User: The target is a DUF2750 domain-containing protein, possibly just one domain of it, and the binder is a nanobody.

Target: MKINIQEIENVSKLNPFDRYNYFIKKLADFEIFYTLKNENDNYVISELENHQLFPIWNFKEFAELCLIDEWKNYKITELSLDDFQDEIIDLISNENYLLNVFPVGLKTGFVVDLEEFIHDLKEELDKY

Starting nanobody: EVQLVESGGGLVQAGGSLRLSCVASGITDPIKNMAWYRQPPGNERDWVATILYDITSYADSVKGRFTVSRDNAKNTLYLQMNSLEPEDTATYYCWDTYRKIWGQGTLVTVSS

Predicted complex (target, then binder):
């Protein structure tokens, strides 16, 4: 799935909650999202204020904007909603990660726990 | 039923400080992902700050001057506003992003 440069610019300027809503709608519609893996094929986890954050994006182009400096060599990894249910829920739950939804450059995304994220996603899916 | 009630607004001179409170009632679990918004007179409601656990985020216009915090024992969200400017004049609302409920708002007026 591709988006044009104008949409990238417009969405990237939204506040964290509005980017979160954009993410939820796109995930429910396309059932695909992206995260990062390191060279050892482990999911990339960042840390902020003593919390461990699992980053996610709805388009590859947004994740590419974050591949700078120490993140330059990380691998963008596509995941489906089936992958989320079969693997990611358990990973996040067992490690007590929070989701970092749609970070942009140096701006933190919307930080949300697994329960709240699933609730919002289920509400959006029920619209289809 | 969950209700959010803001307080602490008022008239303050530029450079002054105010502390807003938002008390949540009718909840069985602690408040989680909460936010402050503000609506300047004649304008749209703008995002101010968000707090989840200990992680805070701020709009550029208030960063360094405002601090959001939470007291889970009291189910209360706070907004400490320092170095207030006339442009901070607005009705301030707390927002529970999970339950999708707004408080009634509290008016802050910053005079020059």
């Amino acid at each position: 799935m591709k988006i044009n440069i104008q949409e990238i610019e417009n969405v990237s300027k939204l506040n964290p909650f509005d980017r979160y809503n954009y993410f939820i709608k796109k995930l429910a519609d396309f059932e695909i999202f992206y995260t990062l893996k390191n060279e050892n094929d482990n999911y990339v986890i960042s840390e902020l204020e003593n919390h461990q954050l699992f980053p996610i994006w709805n388009f590859k182009e947004f994740a590419e904007l974050c591949l700078i400096d120490e993140w330059k060599n990380y691998k963008i990894t596509e995941l489906s909603l089936d992958d989320f249910q079969d693997e990611i829920i358990d990973l996040i739950s067992n490690e007590n990660y929070l989701l970092n939804v749609f970070p942009v450059g140096l701006k933190t995304g919307f930080v949300v726990d697994l329960e709240e994220f699933i609730h919002d996603l289920k509400e959006e899916l029920d619209k289809y | 039923e969950v209700q959010l009630v803001e307080s602490g607004g008022g008239l303050v001179q530029a450079g002054g400080s105010l502390r807003l409170s938002c008390v949540a009632s009718g909840i069985t679990d602690p408040i989680k992902n909460m936010a402050w918004y503000r609506q300047p007179p004649g304008n749209e409601r703008d995002w101010v700050a968000t707090i989840l656990y200990d992680i805070t985020s701020y709009a550029d216009s208030v960063k360094g001057r405002f601090t959001v915090s939470r007291d889970n024992a009291k189910n209360t969200l706070y907004l400490q506003m320092n170095s207030l400017e006339p442009e901070d004049t607005a009705t301030y609302y707390c927002w529970d992003t999970y339950r999708k409920i707004w408080g009634q708002g509290t008016l802050v007026t910053v005079s020059s």

What does the site look like?

Reply: It combines hydrophobic target strand residues (Leu48, Leu98, Phe110, Val111, Val112), helical Pro16 and Phe17, and an acidic stretch from Asp113 to Asp120. Numbering runs sequentially along each chain, without an antibody scheme. Every structure here, and every gain, loss or lack of change, is computed rather than measured.

User: What does I55V do? In CDR2, Ile55 touches the target's Leu48, Glu49, His51, Leu53 and Val111.

Reply: It is predicted to stabilize the complex, and this variant becomes the current lead. Valine keeps target Leu48, His51 and Val111, so a smaller branched side chain may fit more comfortably.

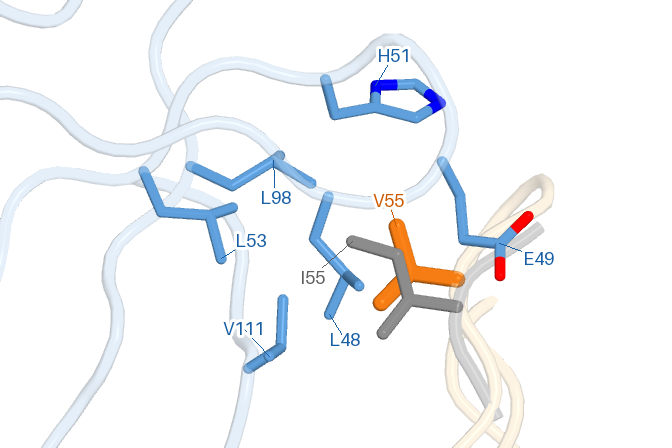
I55V near target Leu48, His51 and Val111, with the old side chain gray, the new one orange and target residues blue. Only one of the repeated predictions is pictured each time, with dashes for its possible hydrogen bonds; only those that persist from model to model count as bonds in the text.

User: In CDR3, Thr97 rests on target Phe110 and hydrogen-bonds to Glu116. What about T97S?

Reply: Predicted stability is essentially unchanged, so threonine stays. Serine loses Phe110 but keeps the hydrogen bond, which may suffice in this background.

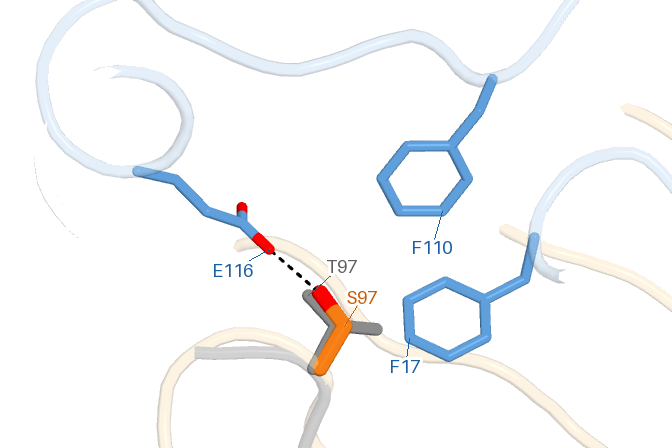
T97S with target Phe17, Phe110 and Glu116.

User: And L52I, where CDR2's Leu52 lies against target Leu98, Val111 and Val112?

Reply: The prediction is a large destabilization. Isoleucine only grazes Val111. The binder's Lys32 loses its salt bridge to target Glu115, and its Asn33 loses a hydrogen bond to the Val111 backbone and packing on Glu116. Branching nearer the backbone may disturb the fit.

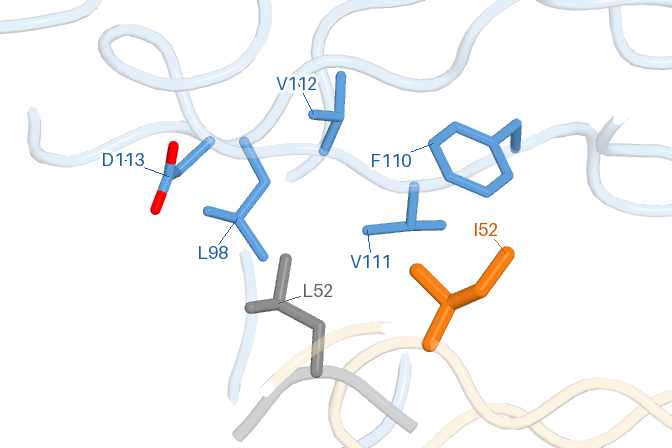
L52I with target Leu98, Val111 and Val112.

User: Trp95 in CDR3 contacts target Phe17. How does W95L fare?

Reply: It should stabilize the complex, and joins Val55 in the current lead. Leucine still meets Phe17, though binder Asn33 stops packing on target Glu116. Less bulk may be enough here, but the contacts don't explain the gain.

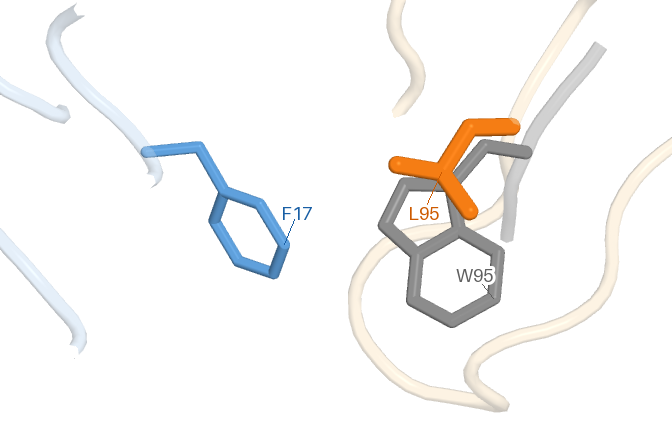
W95L beside target Phe17.

User: Val55 touches target Leu48, His51 and Val111. What if V55I restores isoleucine?

Reply: The reversal is predicted to destabilize the complex. Isoleucine reaches the same partners, so its extra carbon appears to add only crowding.

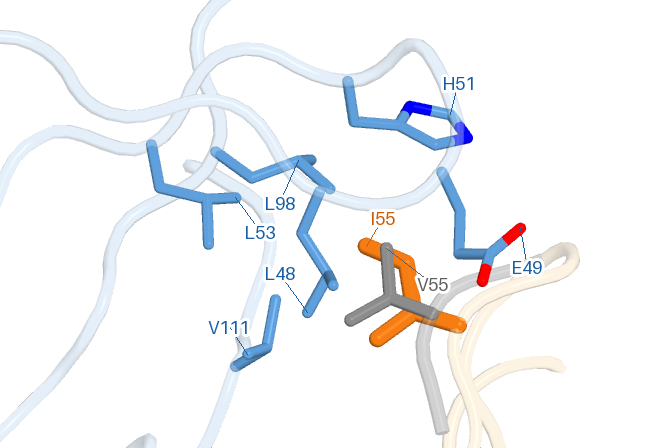
V55I with target Leu48, His51 and Val111.

User: What about T97S in this lead, where Thr97 sits against target Phe17 and Phe110?

Reply: This time the modelled complex is strongly destabilized. Serine merely brushes target Glu116, and binder Asn33 loses its bond to the Val111 backbone. Threonine's methyl group may matter more once leucine replaces the bulky Trp95.

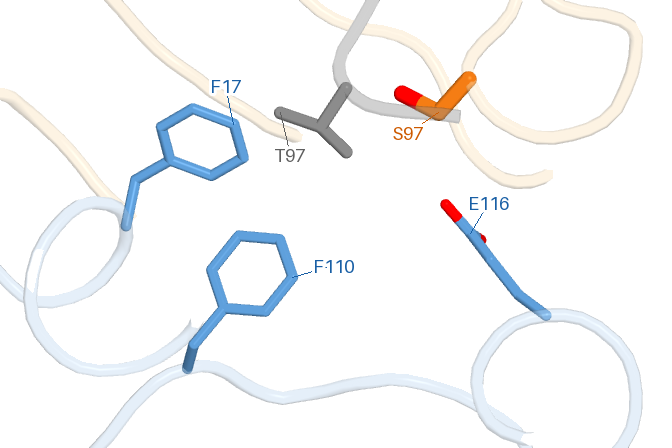
T97S near target Phe17, Phe110 and Glu116.

User: And L52I in this background, with Leu52 still on target Leu98, Val111 and Val112?

Reply: Again, a large destabilization is predicted. Isoleucine keeps both valines but misses Leu98. Binder Asn33 loses target Phe110 and the backbone bond, while binder Lys100 leaves Phe17. Shape seems to count as well as hydrophobicity.

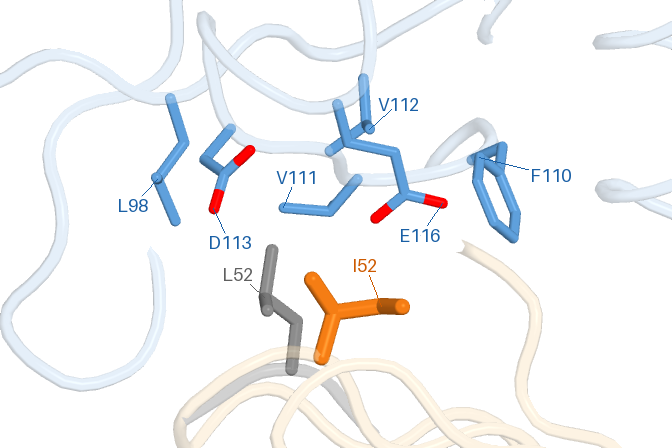
L52I among target Leu98, Val111 and Val112.

User: In CDR1, Asn33 touches target Phe110 and hydrogen-bonds to Glu116 and the Val111 backbone. What does N33Y do?

Reply: It is predicted to destabilize the complex severely, and no reliable binding mode emerges. The ring probably cannot fit where the small amide bonds to the backbone.

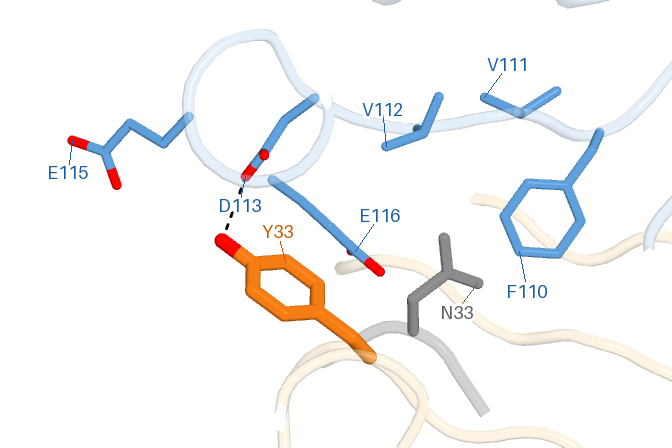
N33Y with target Phe110, Val111 and Glu116.

User: How about N33F, replacing those same asparagine contacts?

Reply: Computed stability falls sharply, and the placement is again uncertain. Phenylalanine is similarly bulky, and its side chain cannot make either hydrogen bond.

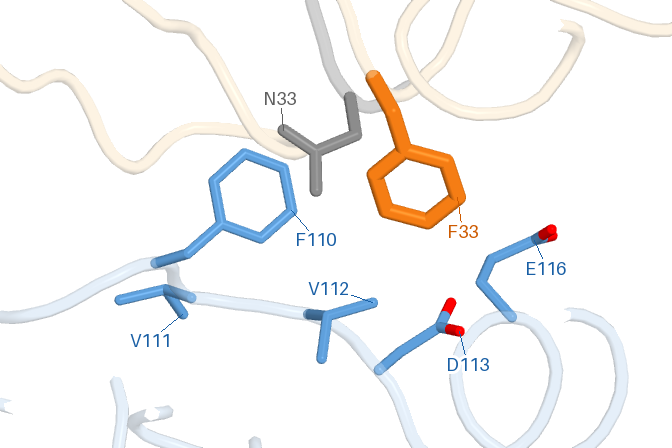
N33F near target Phe110, Val111 and Glu116.

User: What happens with L52H, at the leucine facing target Leu98, Val111 and Val112?

Reply: The complex is expected to be greatly destabilized, with no dependable docked arrangement. A polar ring likely suits this hydrophobic patch poorly.

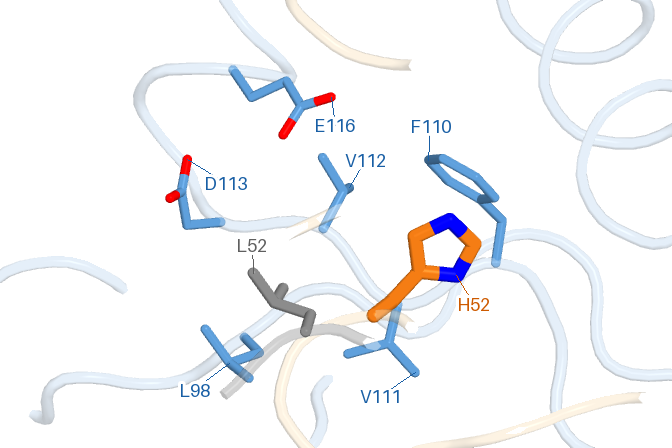
L52H with target Leu98, Val111 and Val112.

User: The binder's Tyr53 leans on target His51 and Leu98 and hydrogen-bonds to Asp113. What about Y53Q?

Reply: This substitution is predicted to destabilize the complex heavily. Glutamine retains only His51, and binder Lys100 loses target Phe17. It apparently replaces neither the ring's broad surface nor the hydroxyl's reach.

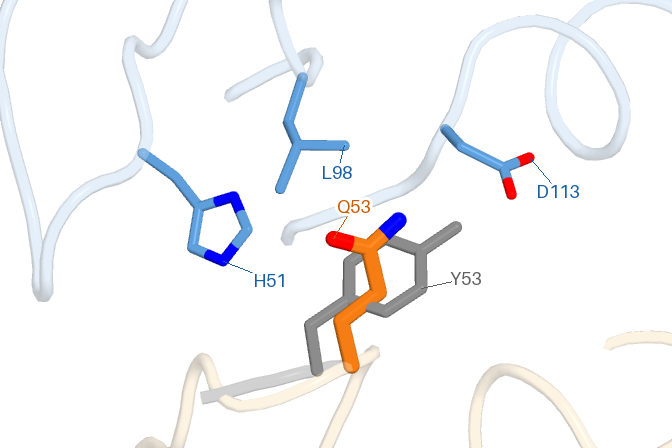
Y53Q with target His51, Leu98 and Asp113.

User: Asp54 in CDR2 makes only glancing contact with target Glu49 and His51. And D54G?

Reply: A large destabilization is computed, and the binder cannot be placed with confidence. Such light contacts don't explain that; glycine may loosen the loop carrying binder Leu52, Tyr53 and Val55.

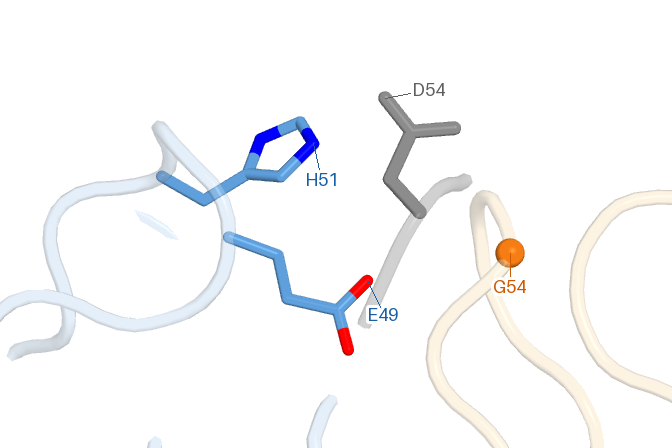
D54G beside target Glu49 and His51.

User: How does L52Q compare with leucine's packing on target Leu98, Val111 and Val112?

Reply: It strongly destabilizes the predicted complex. Glutamine contacts Val112 and Asp113 instead. Binder Asn33 and Tyr53 gain some packing, but Asn33 loses target Phe110 and the backbone bond, and binder Lys32 loses its Asp113 salt bridge. The polar side chain probably shifts away from the hydrophobic patch.

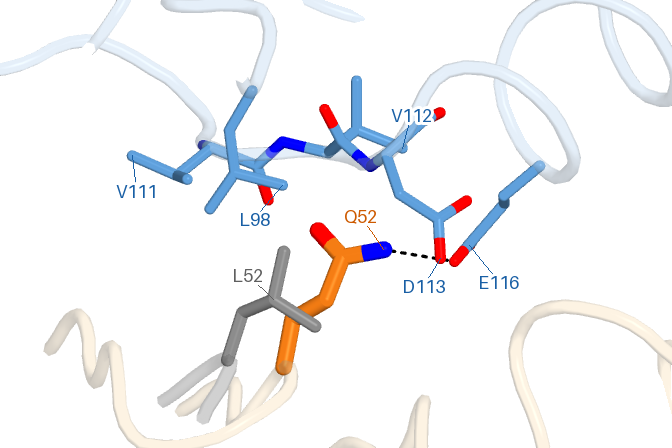
L52Q with target Val111, Val112 and Asp113.

User: What about V55Y, where valine nestles against target Leu48, His51 and Val111?

Reply: Predicted stability drops steeply, leaving no trustworthy model of the complex. This fits a space that already seems tight for isoleucine.

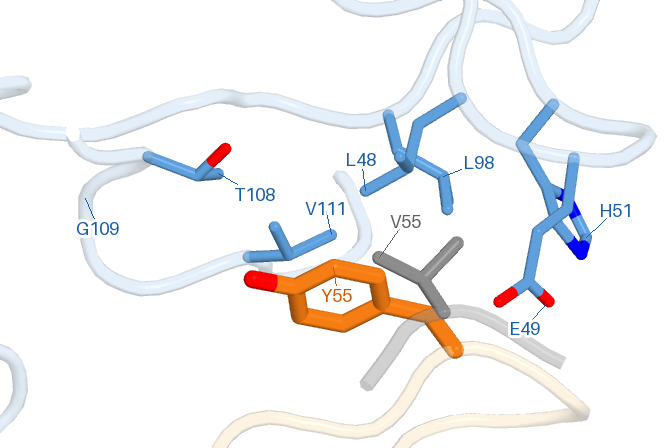
V55Y near target Leu48, His51 and Val111.

User: And L52F, putting an aromatic ring where leucine meets target Leu98, Val111 and Val112?

Reply: It is predicted to destabilize the complex substantially. Phenylalanine keeps those partners and adds Asp113, and binder Thr50 gains target Phe110. However, binder Tyr53 loses Leu98 and its Asp113 bond, Asn33 loses its Glu116 bond, and Asp54 approaches the like-charged target Glu49. The ring seems to displace its neighbors.

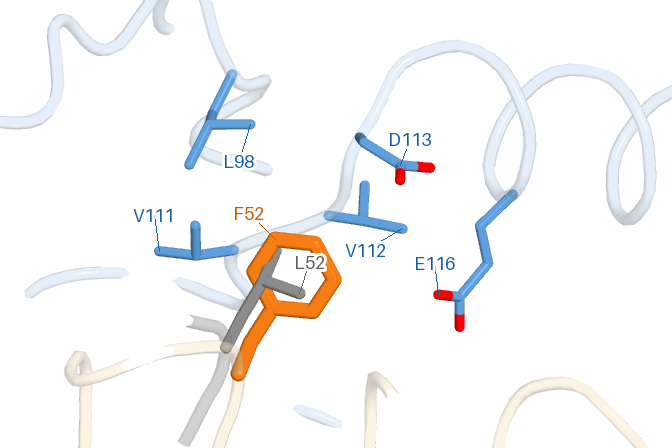
L52F with target Leu98, Val111, Val112 and Asp113.

User: Binder Tyr53 covers target His51 and Leu98 and bonds to Asp113. What does Y53H do?

Reply: The modelled complex is far less stable. Histidine preserves the packing but not the hydrogen bond, and binder Asn33 loses target Phe110. Both replacements for this tyrosine lose the Asp113 bond, suggesting that it matters.

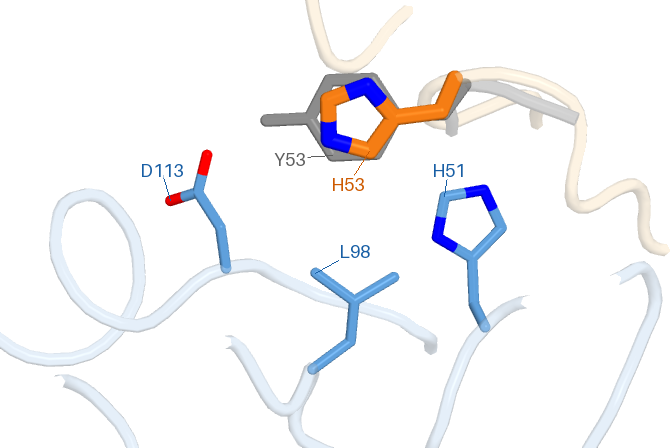
Y53H with target His51, Leu98 and Asp113.

User: In CDR3, Tyr98 lies against target Glu116 and His119. How does Y98R fare?

Reply: It is expected to destabilize the complex. Arginine keeps Glu116 without forming a salt bridge and loses His119, so a ring probably serves this helix surface better than a positive charge.

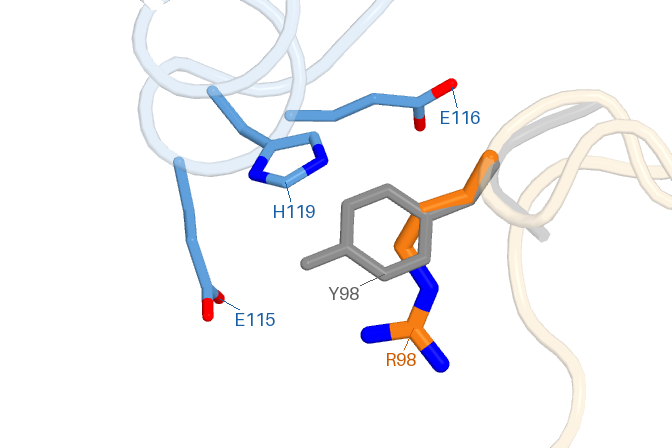
Y98R with target Glu115, Glu116 and His119.

User: And N33G, removing the side chain that touches target Phe110 and bonds to Val111 and Glu116?

Reply: A major destabilization is predicted. Glycine holds no lasting target contact, and binder Thr97 loses target Phe17 while binder Tyr37 gains it. Since shrinking and enlarging both cost stability, asparagine's hydrogen bonds are probably important.

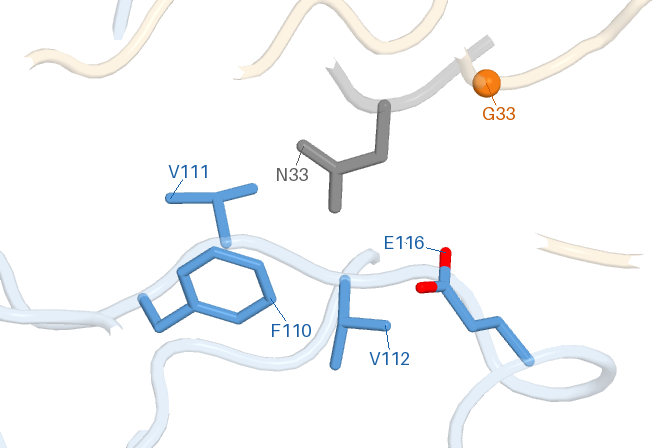
N33G near target Phe110, Val111 and Glu116.

User: Ser57 in CDR2 only skims target Thr108 and Gly109. What about S57D?

Reply: It is predicted to stabilize the complex and enters the current lead. Aspartate lightly touches those residues and target Pro16, while binder Asn33 loses Phe110. These contacts leave the gain unexplained.

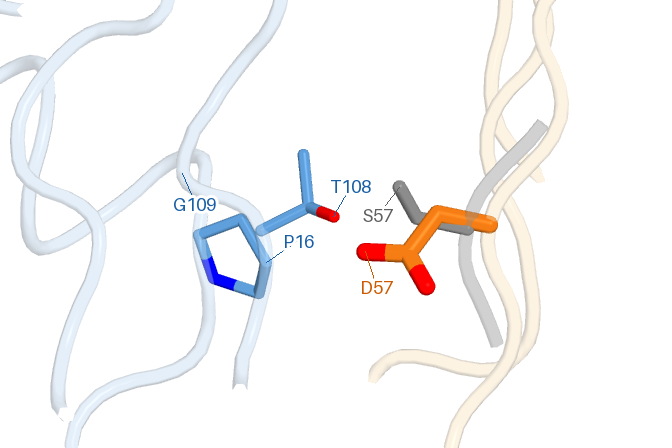
S57D with target Pro16, Thr108 and Gly109.

User: Which design comes out best overall?

Reply: The variant combining I55V, W95L and S57D. Its complex is predicted to be far more stable than the starting one, with a confidently modelled interface.

Final nanobody: EVQLVESGGGLVQAGGSLRLSCVASGITDPIKNMAWYRQPPGNERDWVATILYDVTDYADSVKGRFTVSRDNAKNTLYLQMNSLEPEDTATYYCLDTYRKIWGQGTLVTVSS

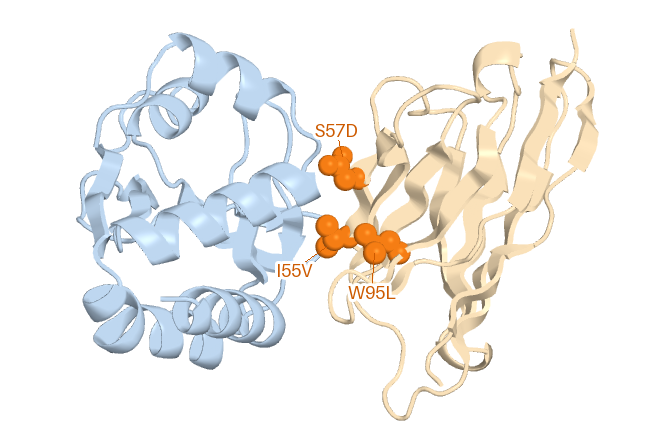
The whole final complex, with the target pale blue, the binder pale orange and side chains that differ from the start as orange spheres.

User: So what does this target want from a binder?

Reply: The predictions favor a close fit against the target's strands: leucine at binder position 52 for Leu98, Val111 and Val112, and a compact valine at 55 for Leu48, His51 and Val111. They also favor precisely placed hydrogen bonds, from binder Asn33 to the Val111 backbone and Glu116, and from binder Tyr53 to Asp113.

In CDR3, the preferred residues are leucine at 95 against target Phe17, threonine at 97 against Phe17 and Phe110, and tyrosine at 98 against Glu116 and His119. Aspartate is favored at binder positions 54 and 57 despite little direct contact.

The model also has binder Lys32 pairing with target Asp113 and Glu115, Lys100 pairing with Asp120, and framework Trp47 resting on Asn15 and Pro16, though no variant tests those binder positions.

The predictions argue against aromatic rings at binder positions 33, 52 and 55, glycine at 33 or 54, polar or beta-branched residues at 52, replacements at 53 that lose the Asp113 bond, arginine at 98, and serine at 97 alongside Leu95.